Client: A tryptophan sits in a loop of my target, a secreted protein, at the site my nanobody is modelled to cover.

Target sequence: MKRILLCCGLLLGAHQAFAAQTTWSAGSSYKGTVTVPIESGPNVVWKCNGKACSMSGPWGDDLSLDSCQSLVMRVGKISYYKNSAGKMWDSKSPELAACNKVAR

Starting nanobody: EVQLVESGGGLVQAGGSLRLFCAASGFTFTNYVDSWLRQAPGKRREWVALIYTSGSTKYADSVKDRFTISRDNAKNTVSLQMNSLKPEDTAIYFCARFKVVSGEDVDPSGAYWGQGTQVTVSS

The predicted pose of the binder on its target:
């Protein structure tokens, strides 16, 4: 036997108001924190560690060209843009190319 | 501990008005932003309006000039007046409170959320 686990107690997923949290990440060599405006929303802090920039919040589960462009204006070109809901723009995506067109 | 509870949702005809309320209780940041977001069936969640402790506000373009966010500090409530309602305003509306870390910049990883209130606009 082995293993287990249990933690069936995690389920609180059924009670999770926080199921709305999604993490966005972008491949970037930038280090530090950077403040990025969200369309219609507040300016939000992104945290960058030299390999990726990330931000978590309750903004839904989609990717936005405006948000991506706001990030690259501050950190430069990115190698990908994705979120924890499974959406991704990579080097073959026209959306990533459109995003990076405004990169600083 | 902070709790946010929305109320005031319901069914209203297009062109009508509705006022949502968000009651906050418990520990409160000294500098924060209160906001309303909404999510329609099959659509992504979107910002609707926000108000900072300074009184500064922002609105989604789709609701600008029709919706007004306001805060009553004595009652620790935030409200959203919604006028000229359209069927596309049909959604679950959530209030949220975020800590402001500098100026109008937020760290969204620690937000407080309500459970939402349904607004249905019939044509």
């Amino acid at each position: 036997m082995k293993r287990i686990l249990l933690c069936c107690g995690l389920l609180l997923g059924a009670h999770q108001a926080f199921a709305a949290q999604t993490t966005w990440s972008a491949g970037s060599s930038y280090k530090g924190t950077v403040t990025v405006p969200i369309e219609s929303g507040p300016n939000v802090v992104w945290k960058c560690n030299g390999k990726a920039c990330s931000m978590s919040g309750p903004w839904g589960d989609d990717l936005s060209l405006d948000s991506c462009q706001s990030l690259v204006m501050r950190v430069g070109k990115i190698s990908y843009y994705k979120n924890s809901a499974g959406k991704m723009w990579d080097s073959k995506s026209p959306e990533l190319a459109a995003c990076n067109k405004v990169a600083r | 501990e902070v709790q946010l509870v929305e109320s005031g949702g319901g069914l209203v005809q297009a062109g009508g008005s509705l006022r949502l309320f968000c009651a906050a209780s418990g520990f409160t940041f000294t500098n924060y932003v209160d906001s309303w977001l909404r999510q329609a069936p099959g659509k992504r969640r979107e910002w609707v309006a926000l108000i900072y402790t300074s009184g500064s506000t922002k609105y989604a373009d789709s609701v600008k000039d029709r919706f007004t966010i306001s805060r009553d500090n004595a009652k620790n409530t935030v409200s959203l007046q919604m006028n000229s309602l359209k069927p596309e305003d049909t959604a679950i509306y959530f209030c949220a409170r975020f800590k402001v870390v500098s100026g109008e910049d937020v760290d969204p990883s620690g937000a407080y959320w309500g459970q939402g209130t349904q607004v249905t606009v019939s044509s």

Consultant: That is target Trp59, with each chain numbered sequentially rather than by an antibody scheme. Binder Trp47, Phe98 and Pro108 rest against it, while the CDR3 backbone pairs with target Asn43 and Val45. All the structures and binding effects we discuss are computed predictions, not laboratory measurements.

Client: Would you expect the first trial, Y52E, to help this binder engage the target?

Consultant: No, it is predicted to hinder engagement. Binder Tyr52, in CDR2, only grazes target Pro42, yet with glutamate the binder has no reliable placement. The ring may support the binder's own structure, or a charge may be unwelcome here.

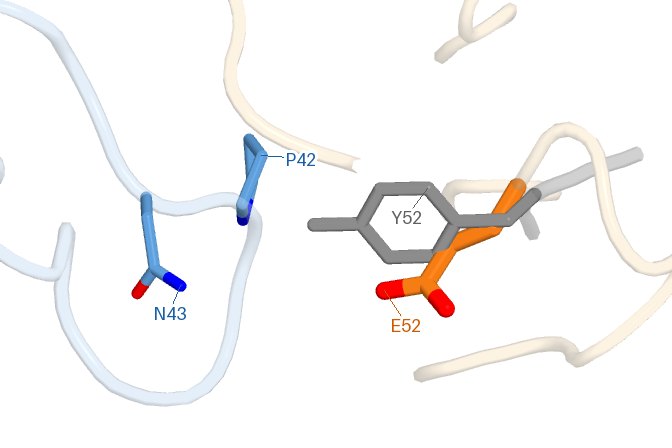
Y52E near target Pro42 and Asn43, with the old side chain gray, the new one orange and target residues blue. Throughout, dashed lines are the polar contacts of just the one model drawn; only those that persist from model to model count as bonds in the text.

Client: Does the K58R variant bind less well than the starting design?

Consultant: No, it is predicted to bind about as well. At this CDR2 position, lysine and arginine both hydrogen-bond to the backbone of target Gly41, so either long donor seems to serve. Lys58 stays.

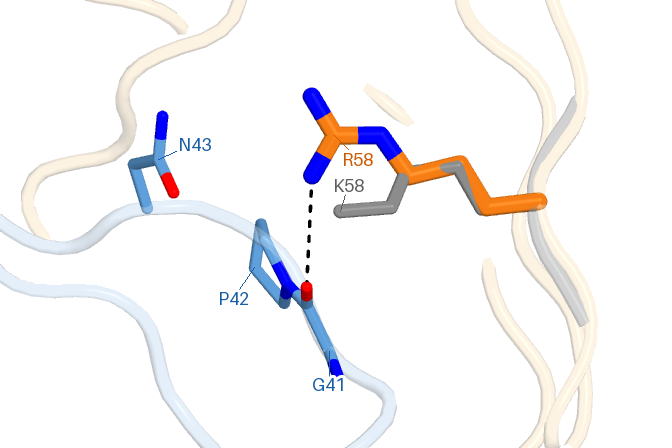
K58R beside target Gly41, Pro42 and Asn43, with the old binder laid onto the new pose.

Client: In short, what is the expected effect of V106F?

Consultant: It is expected to have little effect. Binder Val106, in CDR3, touches target Pro42 and pairs its backbone with Asn43 and Val45. Phenylalanine keeps all that and reaches target Val44 and Trp59, while binder Val101 meets target Val45. However, binder Lys58 loses its bond to target Gly41, which may cancel the gains. Valine stays.

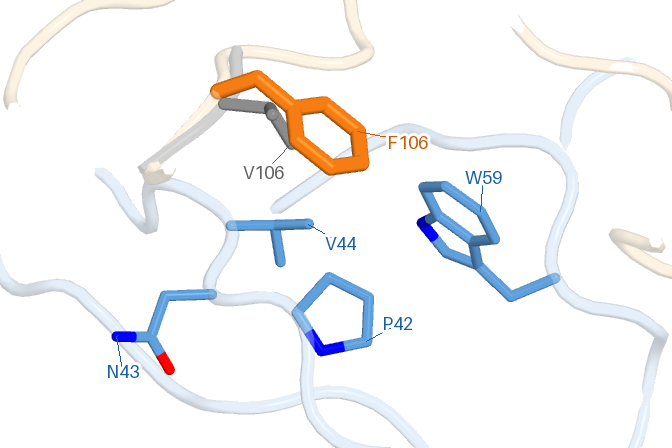
V106F with target Pro42, Asn43, Val44 and Trp59.

Client: What's the likely effect of D105Y?

Consultant: A predicted loss in binding. Binder Asp105, in CDR3, nestles against target Thr35 and Asn43 and hydrogen-bonds to both. With tyrosine, the complex has no dependable arrangement. A short carboxylate probably suits these small polar partners better than a bulky ring.

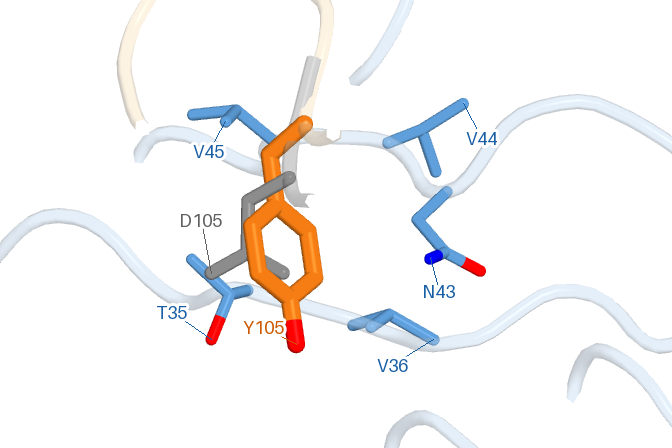
D105Y with target Thr35, Asn43 and their neighbours.

Client: Would you expect V106W to help?

Consultant: No, it is predicted to hinder engagement severely. Valine offers contact with target Pro42 and backbone pairing, whereas tryptophan leaves the binder's position uncertain. Since phenylalanine is tolerated, the larger double ring may simply exceed the available room.

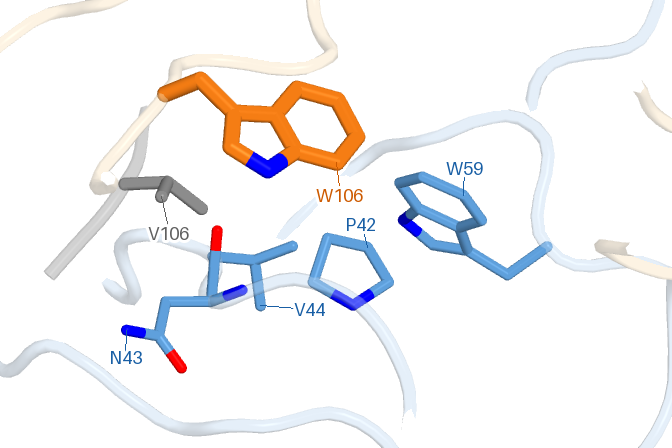
V106W with target Pro42, Asn43, Val44 and Trp59.

Client: Does the A111N variant bind less well than the best design so far?

Consultant: No, it is predicted to bind better, and the mutation is carried forward. Binder Ala111, in CDR3, has no consistent target contact, while asparagine brushes target Gln21. An amide may suit that polar neighbour, though so light a touch hardly explains the gain.

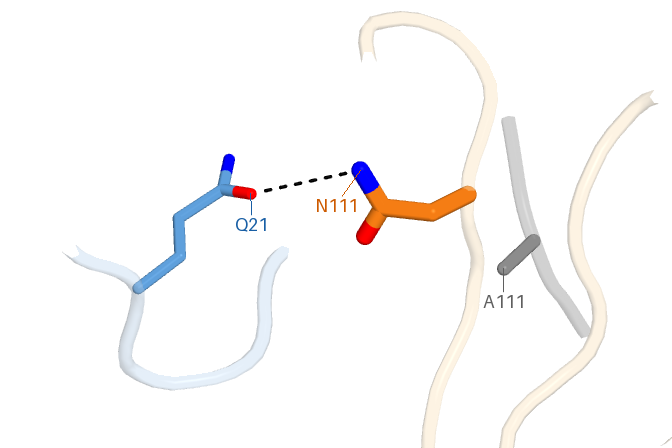
A111N beside target Gln21.

Client: For my report, what is the expected effect of E104G?

Consultant: It is expected to diminish binding greatly. Binder Glu104 only skims target Pro42 and Asn43, and glycine makes no lasting contact. That difference seems too small to account for the drop. Glycine frees the backbone, so it may loosen CDR3 just before the stretch that pairs with the target.

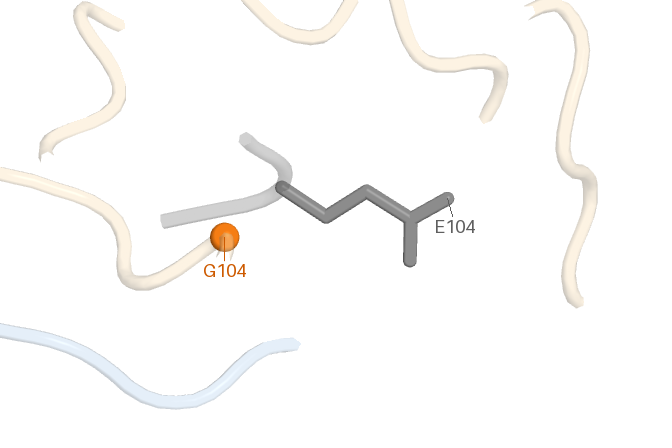
E104G, with no target residue close enough to be drawn.

Client: What's the likely effect of D107E?

Consultant: A loss in binding is predicted. Both acids at this CDR3 position form a salt bridge with target Lys47, and binder Pro108 even gains contact with target Ser56. The contacts don't explain the loss, although a longer, more flexible side chain may cost more to hold in place.

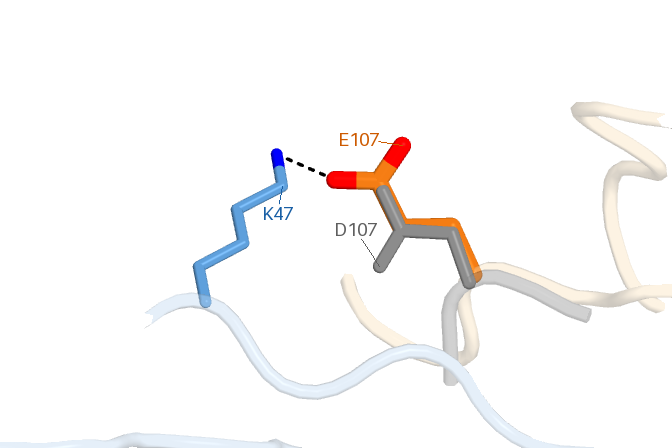
D107E beside target Lys47, with the old binder laid onto the new pose.

Client: Would you expect P108V to help the binder engage?

Consultant: No, I expect it to hinder engagement. Binder Pro108, in CDR3, lies against target Val44, Met55 and Trp59. Valine touches the same residues, but binder Phe98 comes away from target Trp59. Being hydrophobic is apparently not enough here, and shape may matter to the neighbours.

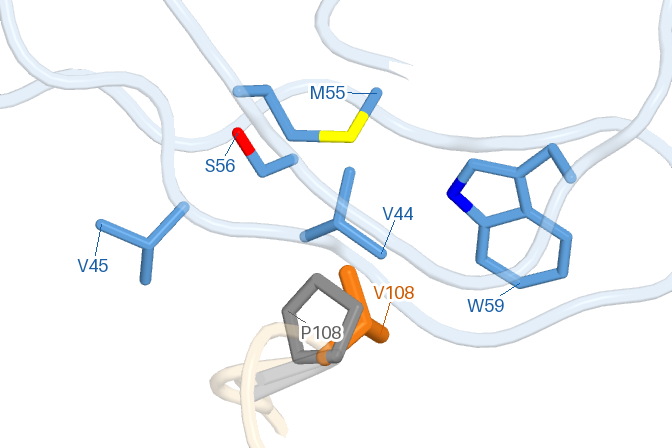
P108V among target residues including Val44, Met55 and Trp59.

Client: Does the D107S variant bind less well than the best design so far?

Consultant: Yes, far less well, by prediction. Serine cannot replace the aspartate's salt bridge to target Lys47, and no convincing bound arrangement emerges. Taken with D107E, this suggests that both the charge and the short reach of aspartate matter in this design.

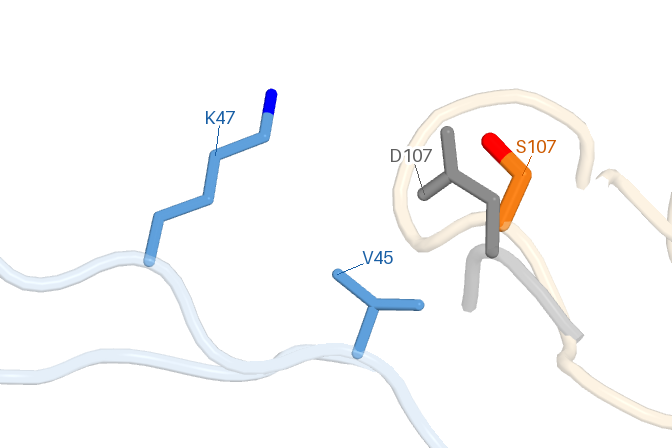
D107S near target Val45 and Lys47.

Client: Briefly, what is the expected effect of P108N?

Consultant: It is expected to diminish binding sharply. Proline's fit against target Val44, Met55 and Trp59 gives way to a complex of uncertain geometry. Asparagine may bring its amide into this largely nonpolar patch without finding hydrogen bonds to repay the loss of water.

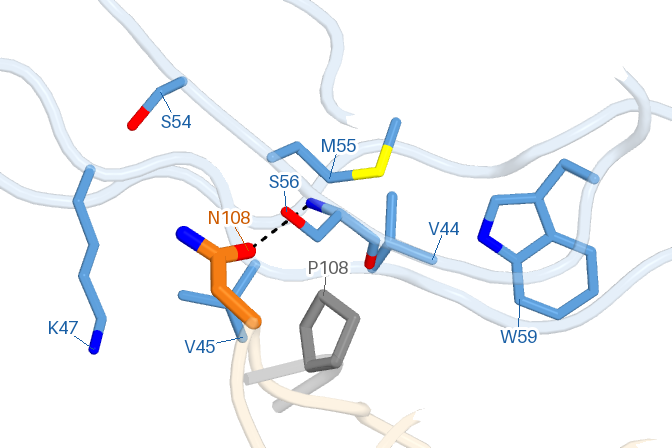
P108N with target residues including Val44, Met55, Ser56 and Trp59.

Client: What's the likely effect of N111M?

Consultant: A large predicted loss. Binder Asn111 only brushes target Gln21, whereas methionine settles onto target Gly57 and Pro58. Binder Pro108 also gains contact with target Ser56, and binder Trp113 bonds to the backbone of target Phe18. These additions leave the result unexplained: more contact need not mean a better design.

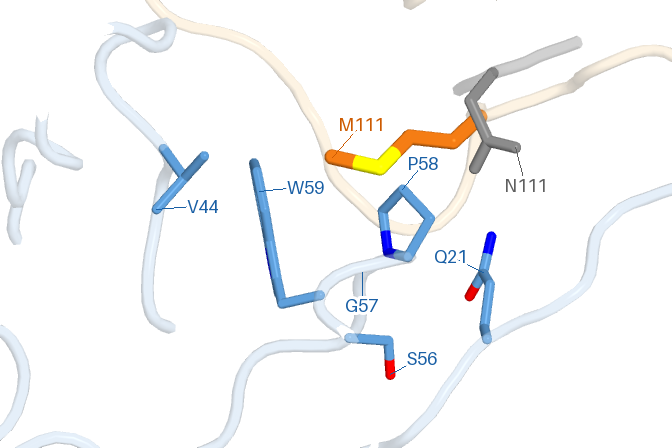
N111M with target residues including Gln21, Gly57 and Pro58.

Client: Would you expect P108T to help?

Consultant: No, predicted engagement seems unaffected, so proline stays for now. Threonine keeps target Val44 and Trp59, gives up Met55, and hydrogen-bonds to the backbone of Ser56. Binder Phe98 loses target Trp59, as it does with valine, but here the new bond may compensate.

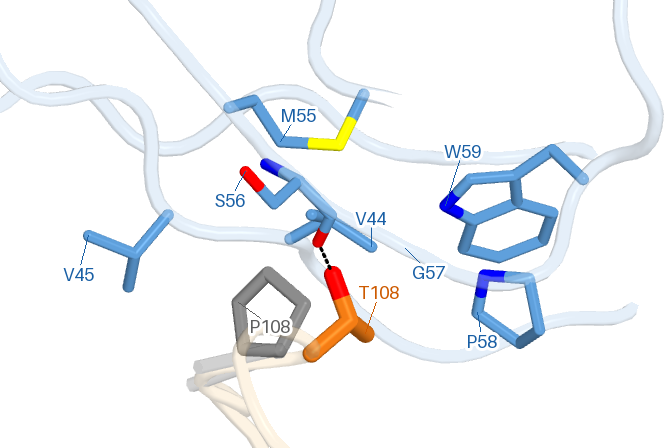
P108T with target residues including Val44, Ser56 and Trp59.

Client: Does the K58N variant bind less well than the best design so far?

Consultant: Yes, its modelled binding is weaker. Binder Lys58 lies along target Ser40 and bonds to the Gly41 backbone, while asparagine scarcely reaches either. Binder Leu50 also loses target Pro42, although binder Asp105 gains packing against target Asn43. Since arginine is tolerated, length, positive charge or both probably matter.

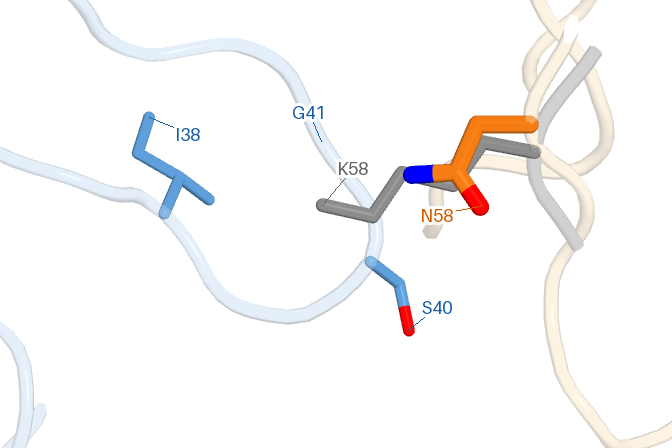
K58N near target Ile38, Ser40 and Gly41.

Client: I need a short answer on G110V: what is its expected effect?

Consultant: It is expected to enhance binding, and it joins A111N in the best design so far. Neither residue at this CDR3 position touches the target consistently, so contacts offer no explanation. Valine restricts the backbone more than glycine and may steady the loop.

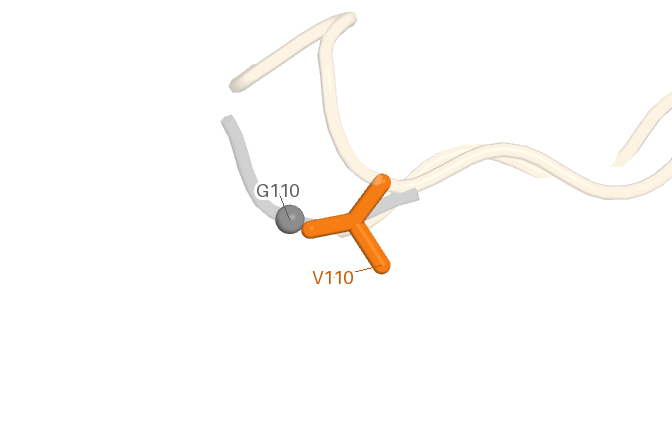
G110V, with no target residue near enough to be shown.

Client: What's the likely effect of P108H?

Consultant: A predicted gain, and it is carried forward. Where proline rests on target Val44, Met55 and Trp59, histidine keeps Val44 and hydrogen-bonds to Trp59 and the Pro42 backbone. Its ring seems able to pack while satisfying its polar atoms.

The binder also shifts. Its Leu37 meets target Trp59 and its Lys58 bonds to the backbone of target Ile38, while its Phe98 leaves target Pro58 and its Asp61 nears the like-charged target Glu39. The benefit may therefore reflect the whole rearrangement.

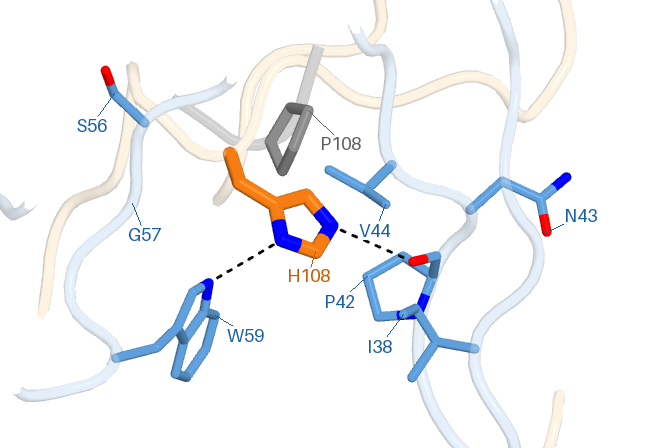
P108H with target residues including Pro42, Val44 and Trp59.

Client: Would you expect D105L to help engagement?

Consultant: No, it is predicted to hinder it badly. Binder Asp105 now touches and hydrogen-bonds to target Thr35, and with leucine the binder cannot be placed with confidence. Leucine is similarly branched but nonpolar, so this trial and D105Y together point to a need for compact polar chemistry.

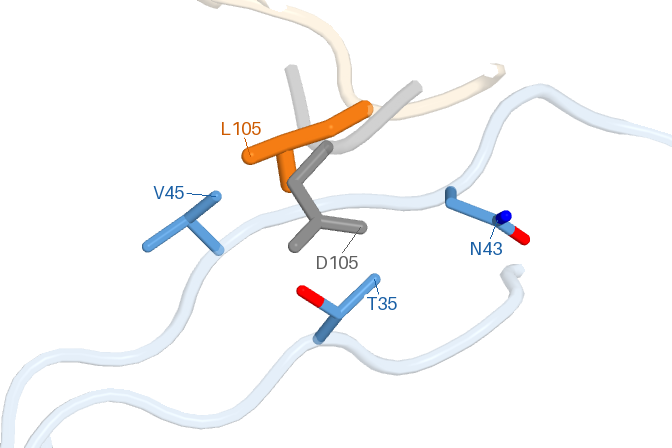
D105L near target Thr35, Asn43 and Val45.

Client: Does the Y52N variant bind less well than the best design so far?

Consultant: Yes, its computed binding is much weaker. Binder Tyr52 lightly touches target Pro42 and Asn43, and asparagine holds neither. Binder Asp105 gains a hydrogen bond to target Asn43, but binder Val106 loses its backbone bond with target Val45. With Y52E, this suggests that the ring helps position neighbouring parts of the binder.

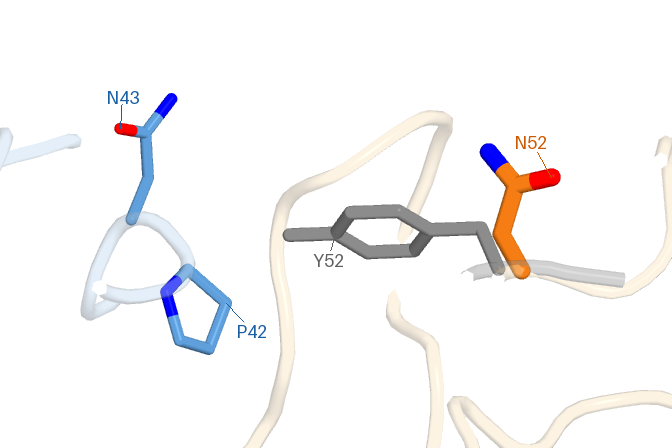
Y52N near target Pro42 and Asn43.

Client: Which design comes out best overall?

Consultant: The one carrying P108H+G110V+A111N. It is predicted to bind far better than the start, with moderate confidence in the modelled interface.

Its sequence: EVQLVESGGGLVQAGGSLRLFCAASGFTFTNYVDSWLRQAPGKRREWVALIYTSGSTKYADSVKDRFTISRDNAKNTVSLQMNSLKPEDTAIYFCARFKVVSGEDVDHSVNYWGQGTQVTVSS

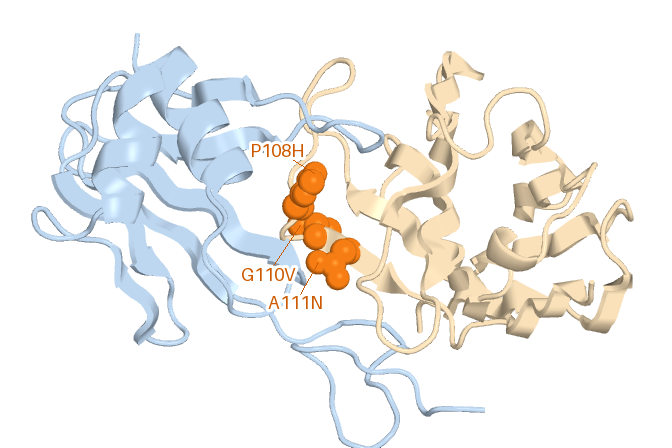
The whole final complex, with the target pale blue, the binder pale orange and the side chains that differ from the start as orange spheres.

Client: So what does this target want from a binder?

Consultant: The predictions favor hydrophobic cover for target Trp59, supplied by binder Leu37, Trp47, Phe98 and Trp113, with binder Trp47 and Leu50 against target Gly41 and Pro42. Around that core they favor hydrogen bonds from the binder: histidine at 108, aspartate at 105, a long donor such as lysine or arginine at 58, and backbone pairing at 106, where valine or phenylalanine fits.

Aspartate is also preferred at binder position 107, though its salt bridge to target Lys47 is not seen in the final interface. Binder Tyr52, Glu104, Val110 and Asn111 are favored despite modest or no target contact, perhaps because they shape the loops.

In the binder, the predictions argue against tyrosine or leucine at 105, tryptophan at 106, valine or asparagine at 108, methionine at 111, a short amide at 58, and glycine at 104 or 110.